Scientist: The STAS domain-containing protein from Aliamphritea offers a site where greasy side chains lie beside charged ones, so a binder has to cover the former without stranding the latter. What does this 79-residue minibinder start with?

Target: MAPFSCKPEAPDTLLLSGDLIFATAEHARQVTEARLAERTGRVVMDFSEISRVDSSALAFWLSCQRLAERNSLSLEAYNFPDEMVQMAELVGLSSSRIWK

Starting binder: MSPEEEFEEFKRVARRARRRLARFQRRKHPEVPQEELVLRVYNLGLEVFYDPIEEAEDQEEWVEAIKEIAKEVVKEAFQ

Folding the sequences together gives this model.
């Protein structure tokens, strides 16, 4: 299991790393939402260094989106993992609504 | 649409979508035990349906439905 981390990589980008799965999701949500809560404007969440995902990853993303909406952040996902896209489609969420 | 009609539509939509999700997740992660998959499907359901649950007259009733549907669709995926 690779530990999850969320680090600023560029002025508007948060780089996500490690596993985003059932065992890591609570920690991932806590640290990432703390990062989002201190920001304004446009934020990019870059998933390029994420290794493993399961349905907990999609739950994580939706929680981040809800926080972004509350705080009027423009949240975008880059390099969204294919399994997360597949799960989002299965539960009725489209790519045009969630990621670019 | 009446509140009762909204709740029945909510359950119908939640059941259909999460049945497909449960089967997909079981296929992709066959090592995950049934009780853990129930928790994963339940947790995602709470996030997917957050807005309608927030607006529901009886939020506890809607959350309980999400929980029971998670058990139902995961049990089906293991059969």
């Amino acid at each position: 299991m690779a530990p999850f981390s969320c680090k600023p990589e560029a002025p508007d980008t948060l780089l996500l790393s490690g596993d985003l799965i059932f065992a890591t999701a609570e920690h991932a949500r806590q640290v990432t939402e703390a990062r989002l809560a201190e920001r304004t404007g446009r934020v990019v969440m870059d998933f390029s260094e994420i290794s493993r995902v399961d349905s907990s990853a999609l739950a994580f993303w939706l929680s981040c989106q809800r926080l972004a909406e509350r705080n009027s952040l423009s949240l975008e996902a880059y390099n969204f993992p294919d399994e997360m896209v597949q799960m989002a489609e299965l539960v009725g969420l489209s790519s045009s609504r969630i990621w670019k | 649409m009446s509140p009762e009609e909204e709740f029945e539509e909510f359950k119908r939509v939640a059941r259909r979508a999460r049945r497909r999700l449960a089967r997909f997740q079981r296929r992709k992660h066959p090592e995950v035990p049934q009780e853990e998959l129930v928790l994963r499907v339940y947790n995602l359901g709470l996030e997917v349906f957050y807005d309608p649950i927030e607006e529901a007259e009886d939020q506890e009733e809607w959350v309980e439905a999400i929980k029971e549907i998670a058990k139902e669709v995961v049990k089906e995926a293991f059969q």

Colleague: Every structure and binding effect here is computed by a model, not measured. The binder's first helix lies against the target's E83, Q86, M87, L90 and V91. Its second runs past the target's F22, D54, L58, A59, L62 and R66.

Scientist: How does a mutant with the binder edits K28N and Y50D rank against the starting design?

Colleague: Far below it in predicted binding. D50 gains a salt bridge with the target's R66, but the shorter N28 hardly reaches the target's E83, and the binder's Q25 loses its hydrogen bonds. Either edit could be responsible.

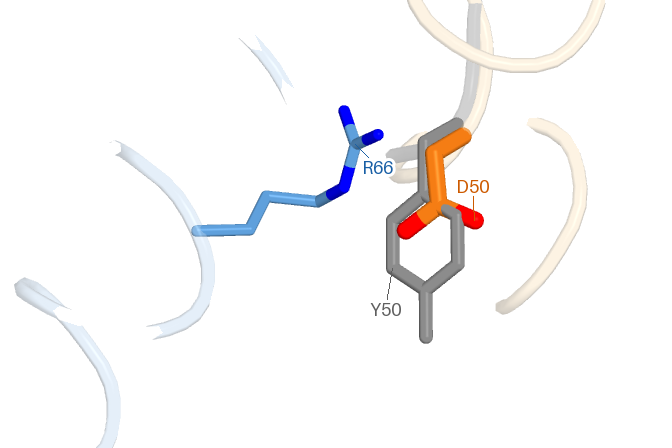
Y50D beside the target's R66, with the old side chain gray, the new one orange and target residues blue. Here and below, any dashes link polar atoms that lie close in one sampled model; the text follows the consensus of the predictions, so the two can differ.

Scientist: Do R40I and L44M make it a weaker binder?

Colleague: Yes, much weaker in the prediction. I40 still touches the target's F22 but cannot keep arginine's salt bridge to D54, which may leave that acid poorly partnered. M44 shifts from the target's L58 and A59 to S55, giving up hydrophobic packing.

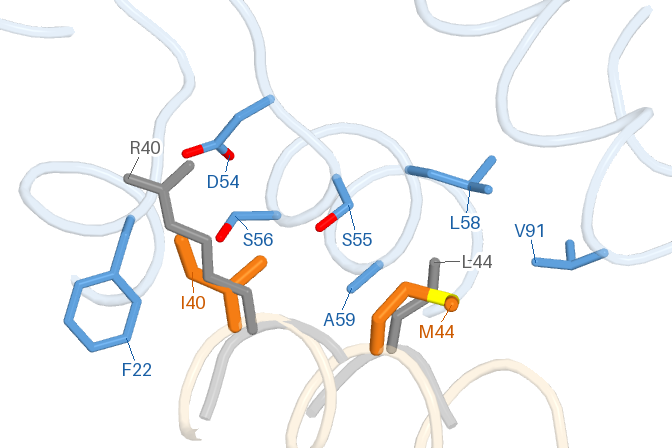
R40I and L44M near the target's F22, D54, S55, L58 and A59.

Scientist: Do L39F and Y50Q raise binding?

Colleague: They don't; they lower predicted binding sharply. F39 meets the target's F22 as leucine did, and Q50 adds a hydrogen bond to the target's R66. The binder's V48 leaves the target's V91, but the contacts don't really explain so large a drop.

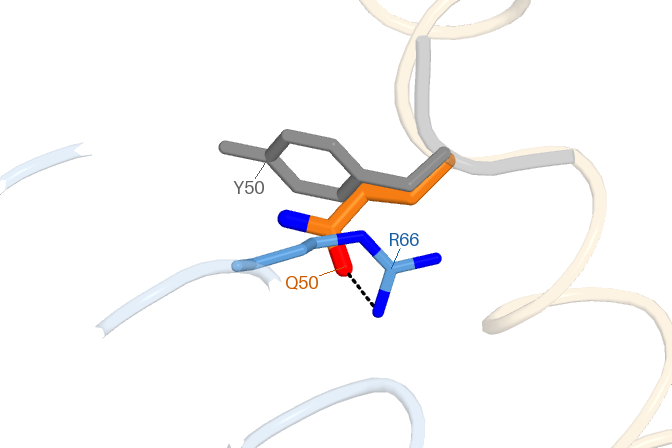
Y50Q beside the target's R66.

Scientist: Would A17L and F24I compromise the binder's hold?

Colleague: Likely so, and badly, since the model finds no reliable pose. In the starting design, the binder's F24 spreads over the target's E83, Q86, M87 and L90, while A17 only grazes L90 and V91. Isoleucine may cover less than the ring did, or leucine may crowd its spot.

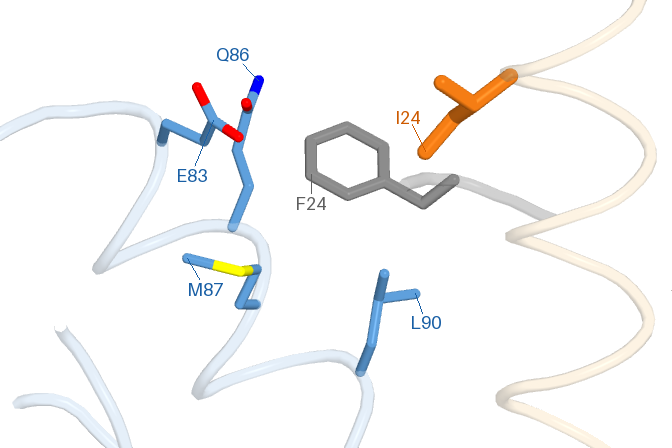
F24I laid onto the earlier design's pose, by the target's E83, Q86, M87 and L90.

Scientist: Where does the R18M and R20K mutant rank?

Colleague: Above the starting design in predicted binding, so both edits carry forward in the best design so far. On the first helix, K20 rests against the target's L90, which arginine only brushed. Lysine's carbon chain may suit that leucine, though I can't separate its effect from that of position 18, where neither residue makes steady contact.

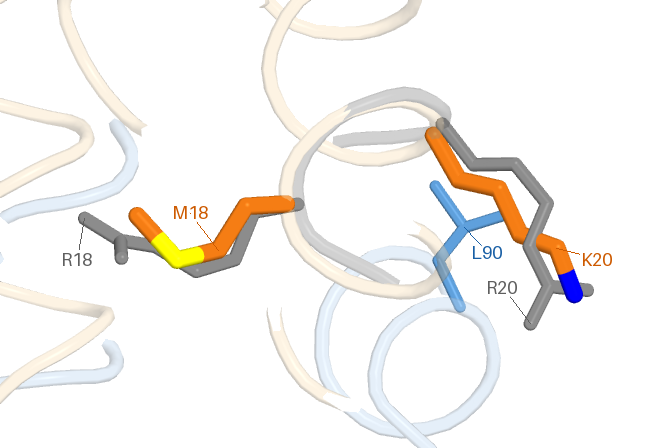
R20K and R18M, with the target's L90.

Scientist: Is the binder weaker with F24N and L44Y added?

Colleague: Yes, far weaker by prediction, with no trustworthy placement. Small, polar asparagine replaces the ring covering the target's M87 and L90. Meanwhile, a bulky tyrosine replaces the leucine fitted against the target's S55, L58 and A59. Either could plausibly disrupt the packing.

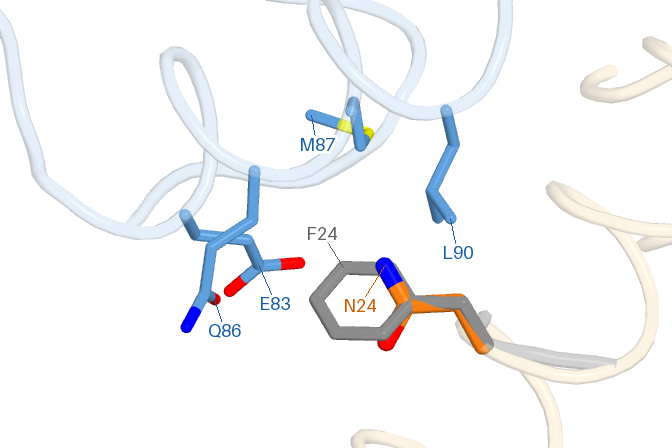
F24N overlaid on the earlier design's pose, near the target's E83, Q86, M87 and L90.

Scientist: Does pairing K20R with E36H raise binding?

Colleague: No, predicted binding falls. R20 keeps contact with the target's L90 and adds a hydrogen bond to its backbone, but H36 loses the contact glutamate had with the target's F22. That loss may matter, although the return to arginine could also contribute.

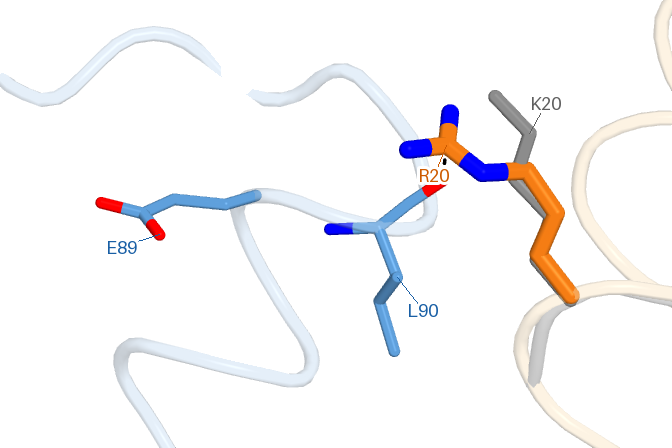
K20R near the target's E89 and L90.

Scientist: Would R40V and Y50W loosen the hold?

Colleague: Yes, the modelled hold is much looser. W50 lies against the target's R66 as tyrosine did. V40 touches the target's F22 and S55 but loses D54. As with isoleucine, I suspect that a purely hydrocarbon side chain serves this acid poorly.

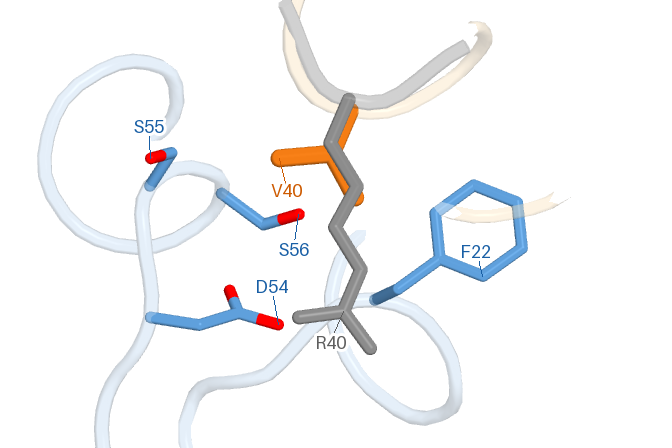
R40V among the target's F22, D54, S55 and S56.

Scientist: How do A17V and L44I compare with the best design so far?

Colleague: They come out below it in predicted binding. V17 touches the target's V91 just as alanine did. I44 keeps the target's L58 and A59 but loses S55, and the binder's R40 packs less against D54. Branching nearer the backbone may alter how the helices sit.

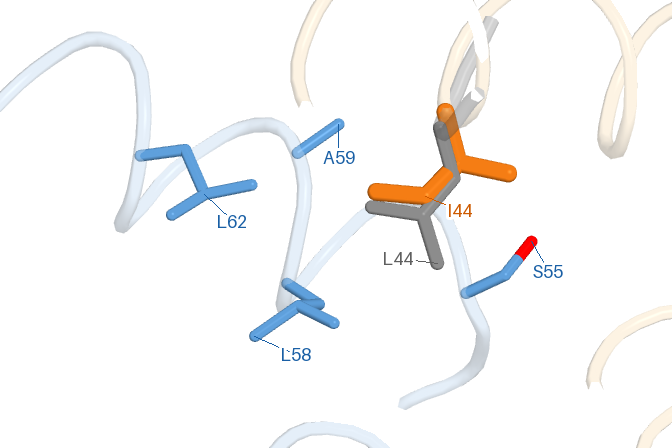
L44I by the target's S55, L58, A59 and L62.

Scientist: Do L21M and E36Q give a weaker binder?

Colleague: Yes, a weaker one is predicted. M21 reaches the target's V91 as well as M87, and Q36 stays on F22, while the binder's L44 slips off the target's S55. These small shifts offer no clear explanation.

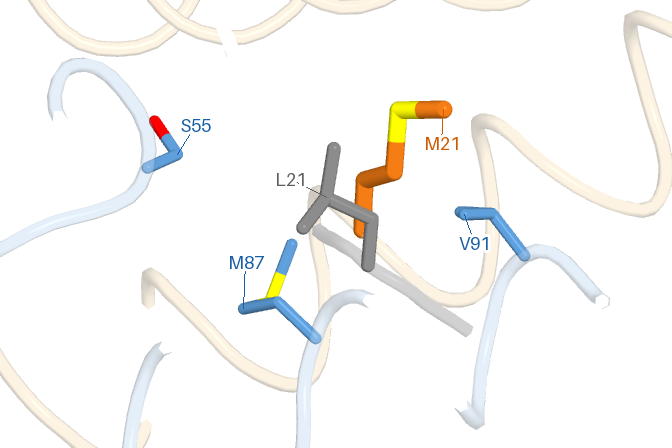
L21M near the target's S55, M87 and V91.

Scientist: Does binding rise with K20Y and L39W?

Colleague: It doesn't; predicted binding drops steeply, and the pose is uncertain. The binder's K20 lay against the target's L90, and its L39 against F22. Large, rigid rings may not fit where those more flexible chains did.

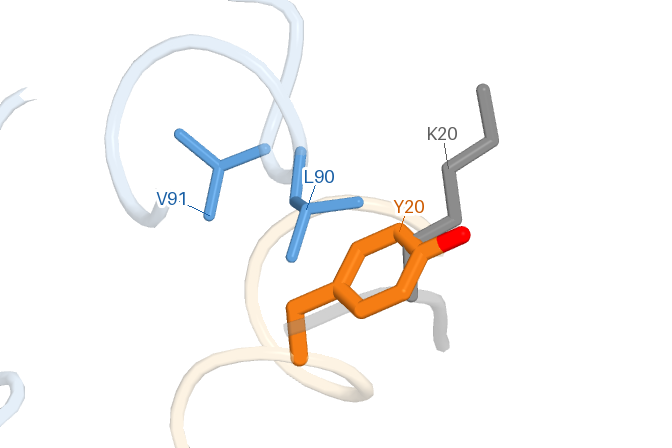
K20Y beside the target's L90 and V91.

Scientist: Would K28R and H29R compromise the hold?

Colleague: Yes, severely, according to the model. At the end of the first helix and in the following loop, both arginines form salt bridges with the target's E83. However, the target's D54 loses packing from binder positions 29 and 40. Perhaps the added charge pairs cannot repay that lost fit.

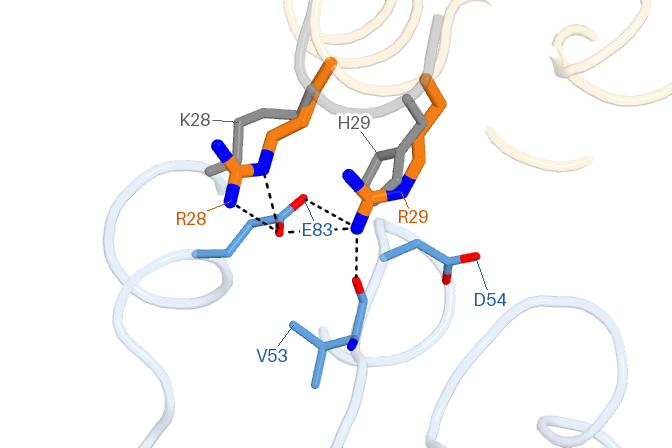
H29R and K28R with the target's V53, D54 and E83.

Scientist: Where do K20L and Q25S place the binder?

Colleague: Far below the best design so far in the prediction, without a dependable pose. The binder's Q25 hydrogen-bonded to the target's E83 and the backbone of S55, a span serine is probably too short for. Leucine at 20 looks compatible with the target's L90, but it could share the blame.

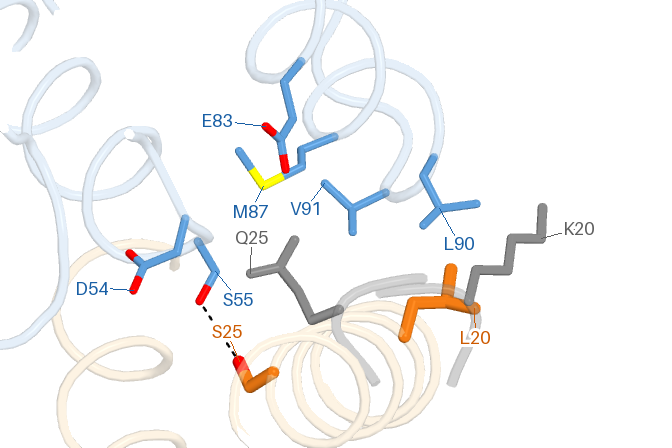
Q25S and K20L near the target's D54, S55, E83, M87 and L90.

Scientist: Is a mutant with L39F and E47D weaker?

Colleague: Yes, its computed binding is much weaker. F39 stays on the target's F22. The binder's E47 formed salt bridges with the target's R29 and R66 and lay against A59 and L62. Aspartate, one carbon shorter, keeps only R66 and L62. Reach may matter, though L39F also appeared in an earlier large loss.

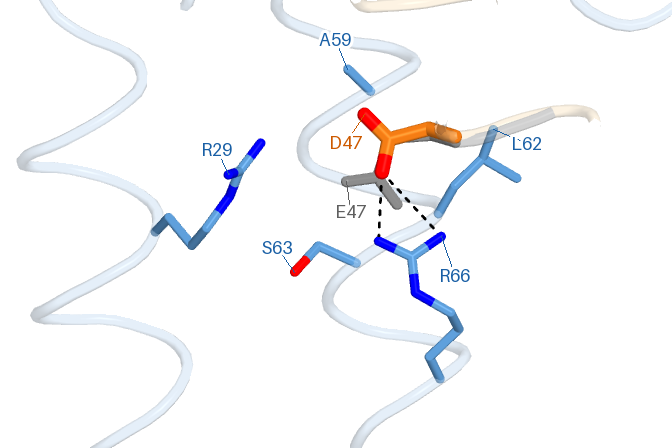
E47D among the target's R29, A59, L62, S63 and R66.

Scientist: Does E47D raise binding when combined with F24A?

Colleague: No, predicted binding is far lower, and the model cannot settle on a pose. Alanine removes the ring lying over the target's M87 and L90, while the acid on the second helix is shortened. Both helices probably lose support.

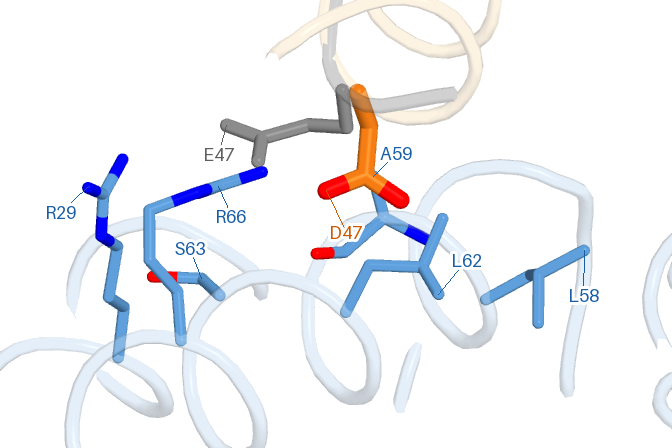
E47D placed on the earlier design's pose, near the target's R29, A59, L62 and R66.

Scientist: Would R40Q and Y50K compromise the hold?

Colleague: Unlikely; the hold is predicted to tighten, and both edits are kept. Q40 stays on the target's F22 and trades the salt bridge for hydrogen bonds to D54 and S55, suggesting that a neutral polar partner is enough. K50 puts a like charge near the target's R66, but the binder's D51 now forms a salt bridge with that arginine. The gain comes despite the binder's Q25 losing its hydrogen bonds, and neither edit can be credited alone.

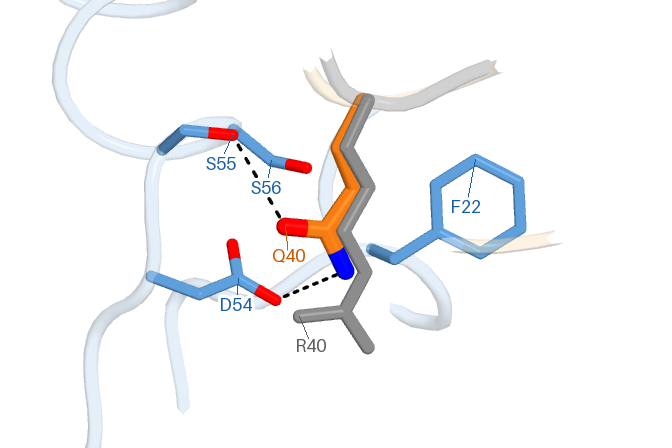
R40Q with the target's F22, D54, S55 and S56.

Scientist: Which design is best overall?

Colleague: That one, carrying R18M, R20K, R40Q and Y50K. Its predicted binding is far better than the starting design's, and its interface is modelled with confidence.

Final binder: MSPEEEFEEFKRVARRAMRKLARFQRRKHPEVPQEELVLQVYNLGLEVFKDPIEEAEDQEEWVEAIKEIAKEVVKEAFQ

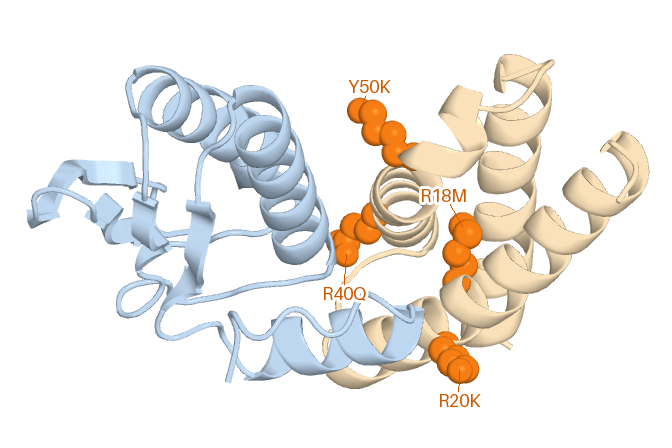
The whole final complex, with the target pale blue, the binder pale orange and side chains that differ from the start as orange spheres.

Scientist: So what does this target want from a binder?

Colleague: The predictions favor hydrophobic cover for the target's M87, L90 and V91, supplied by the binder's aromatic F24 together with A17, L21, V48 and the chain of K20. They also favor leucine at binder position 39 against the target's F22, and at 44 against L58 and A59.

For the polar residues, they favor glutamine at binder position 40 to hydrogen-bond with the target's D54 and S55, glutamine at 25 against S55, and histidine at 29 between D54 and E83. The binder's E47 reaches across the target's A59 and L62, while K50 and D51 sit by R66.

Since the edits came in pairs, each preference is an inference. With that caution, the predictions argue against losing the ring at 24, shortening 25 or 47, making 40 purely hydrophobic, or putting bulky rings at 20, 39 or 44. They also warn against counting on an extra salt bridge or hydrogen bond when the packing around it gives way.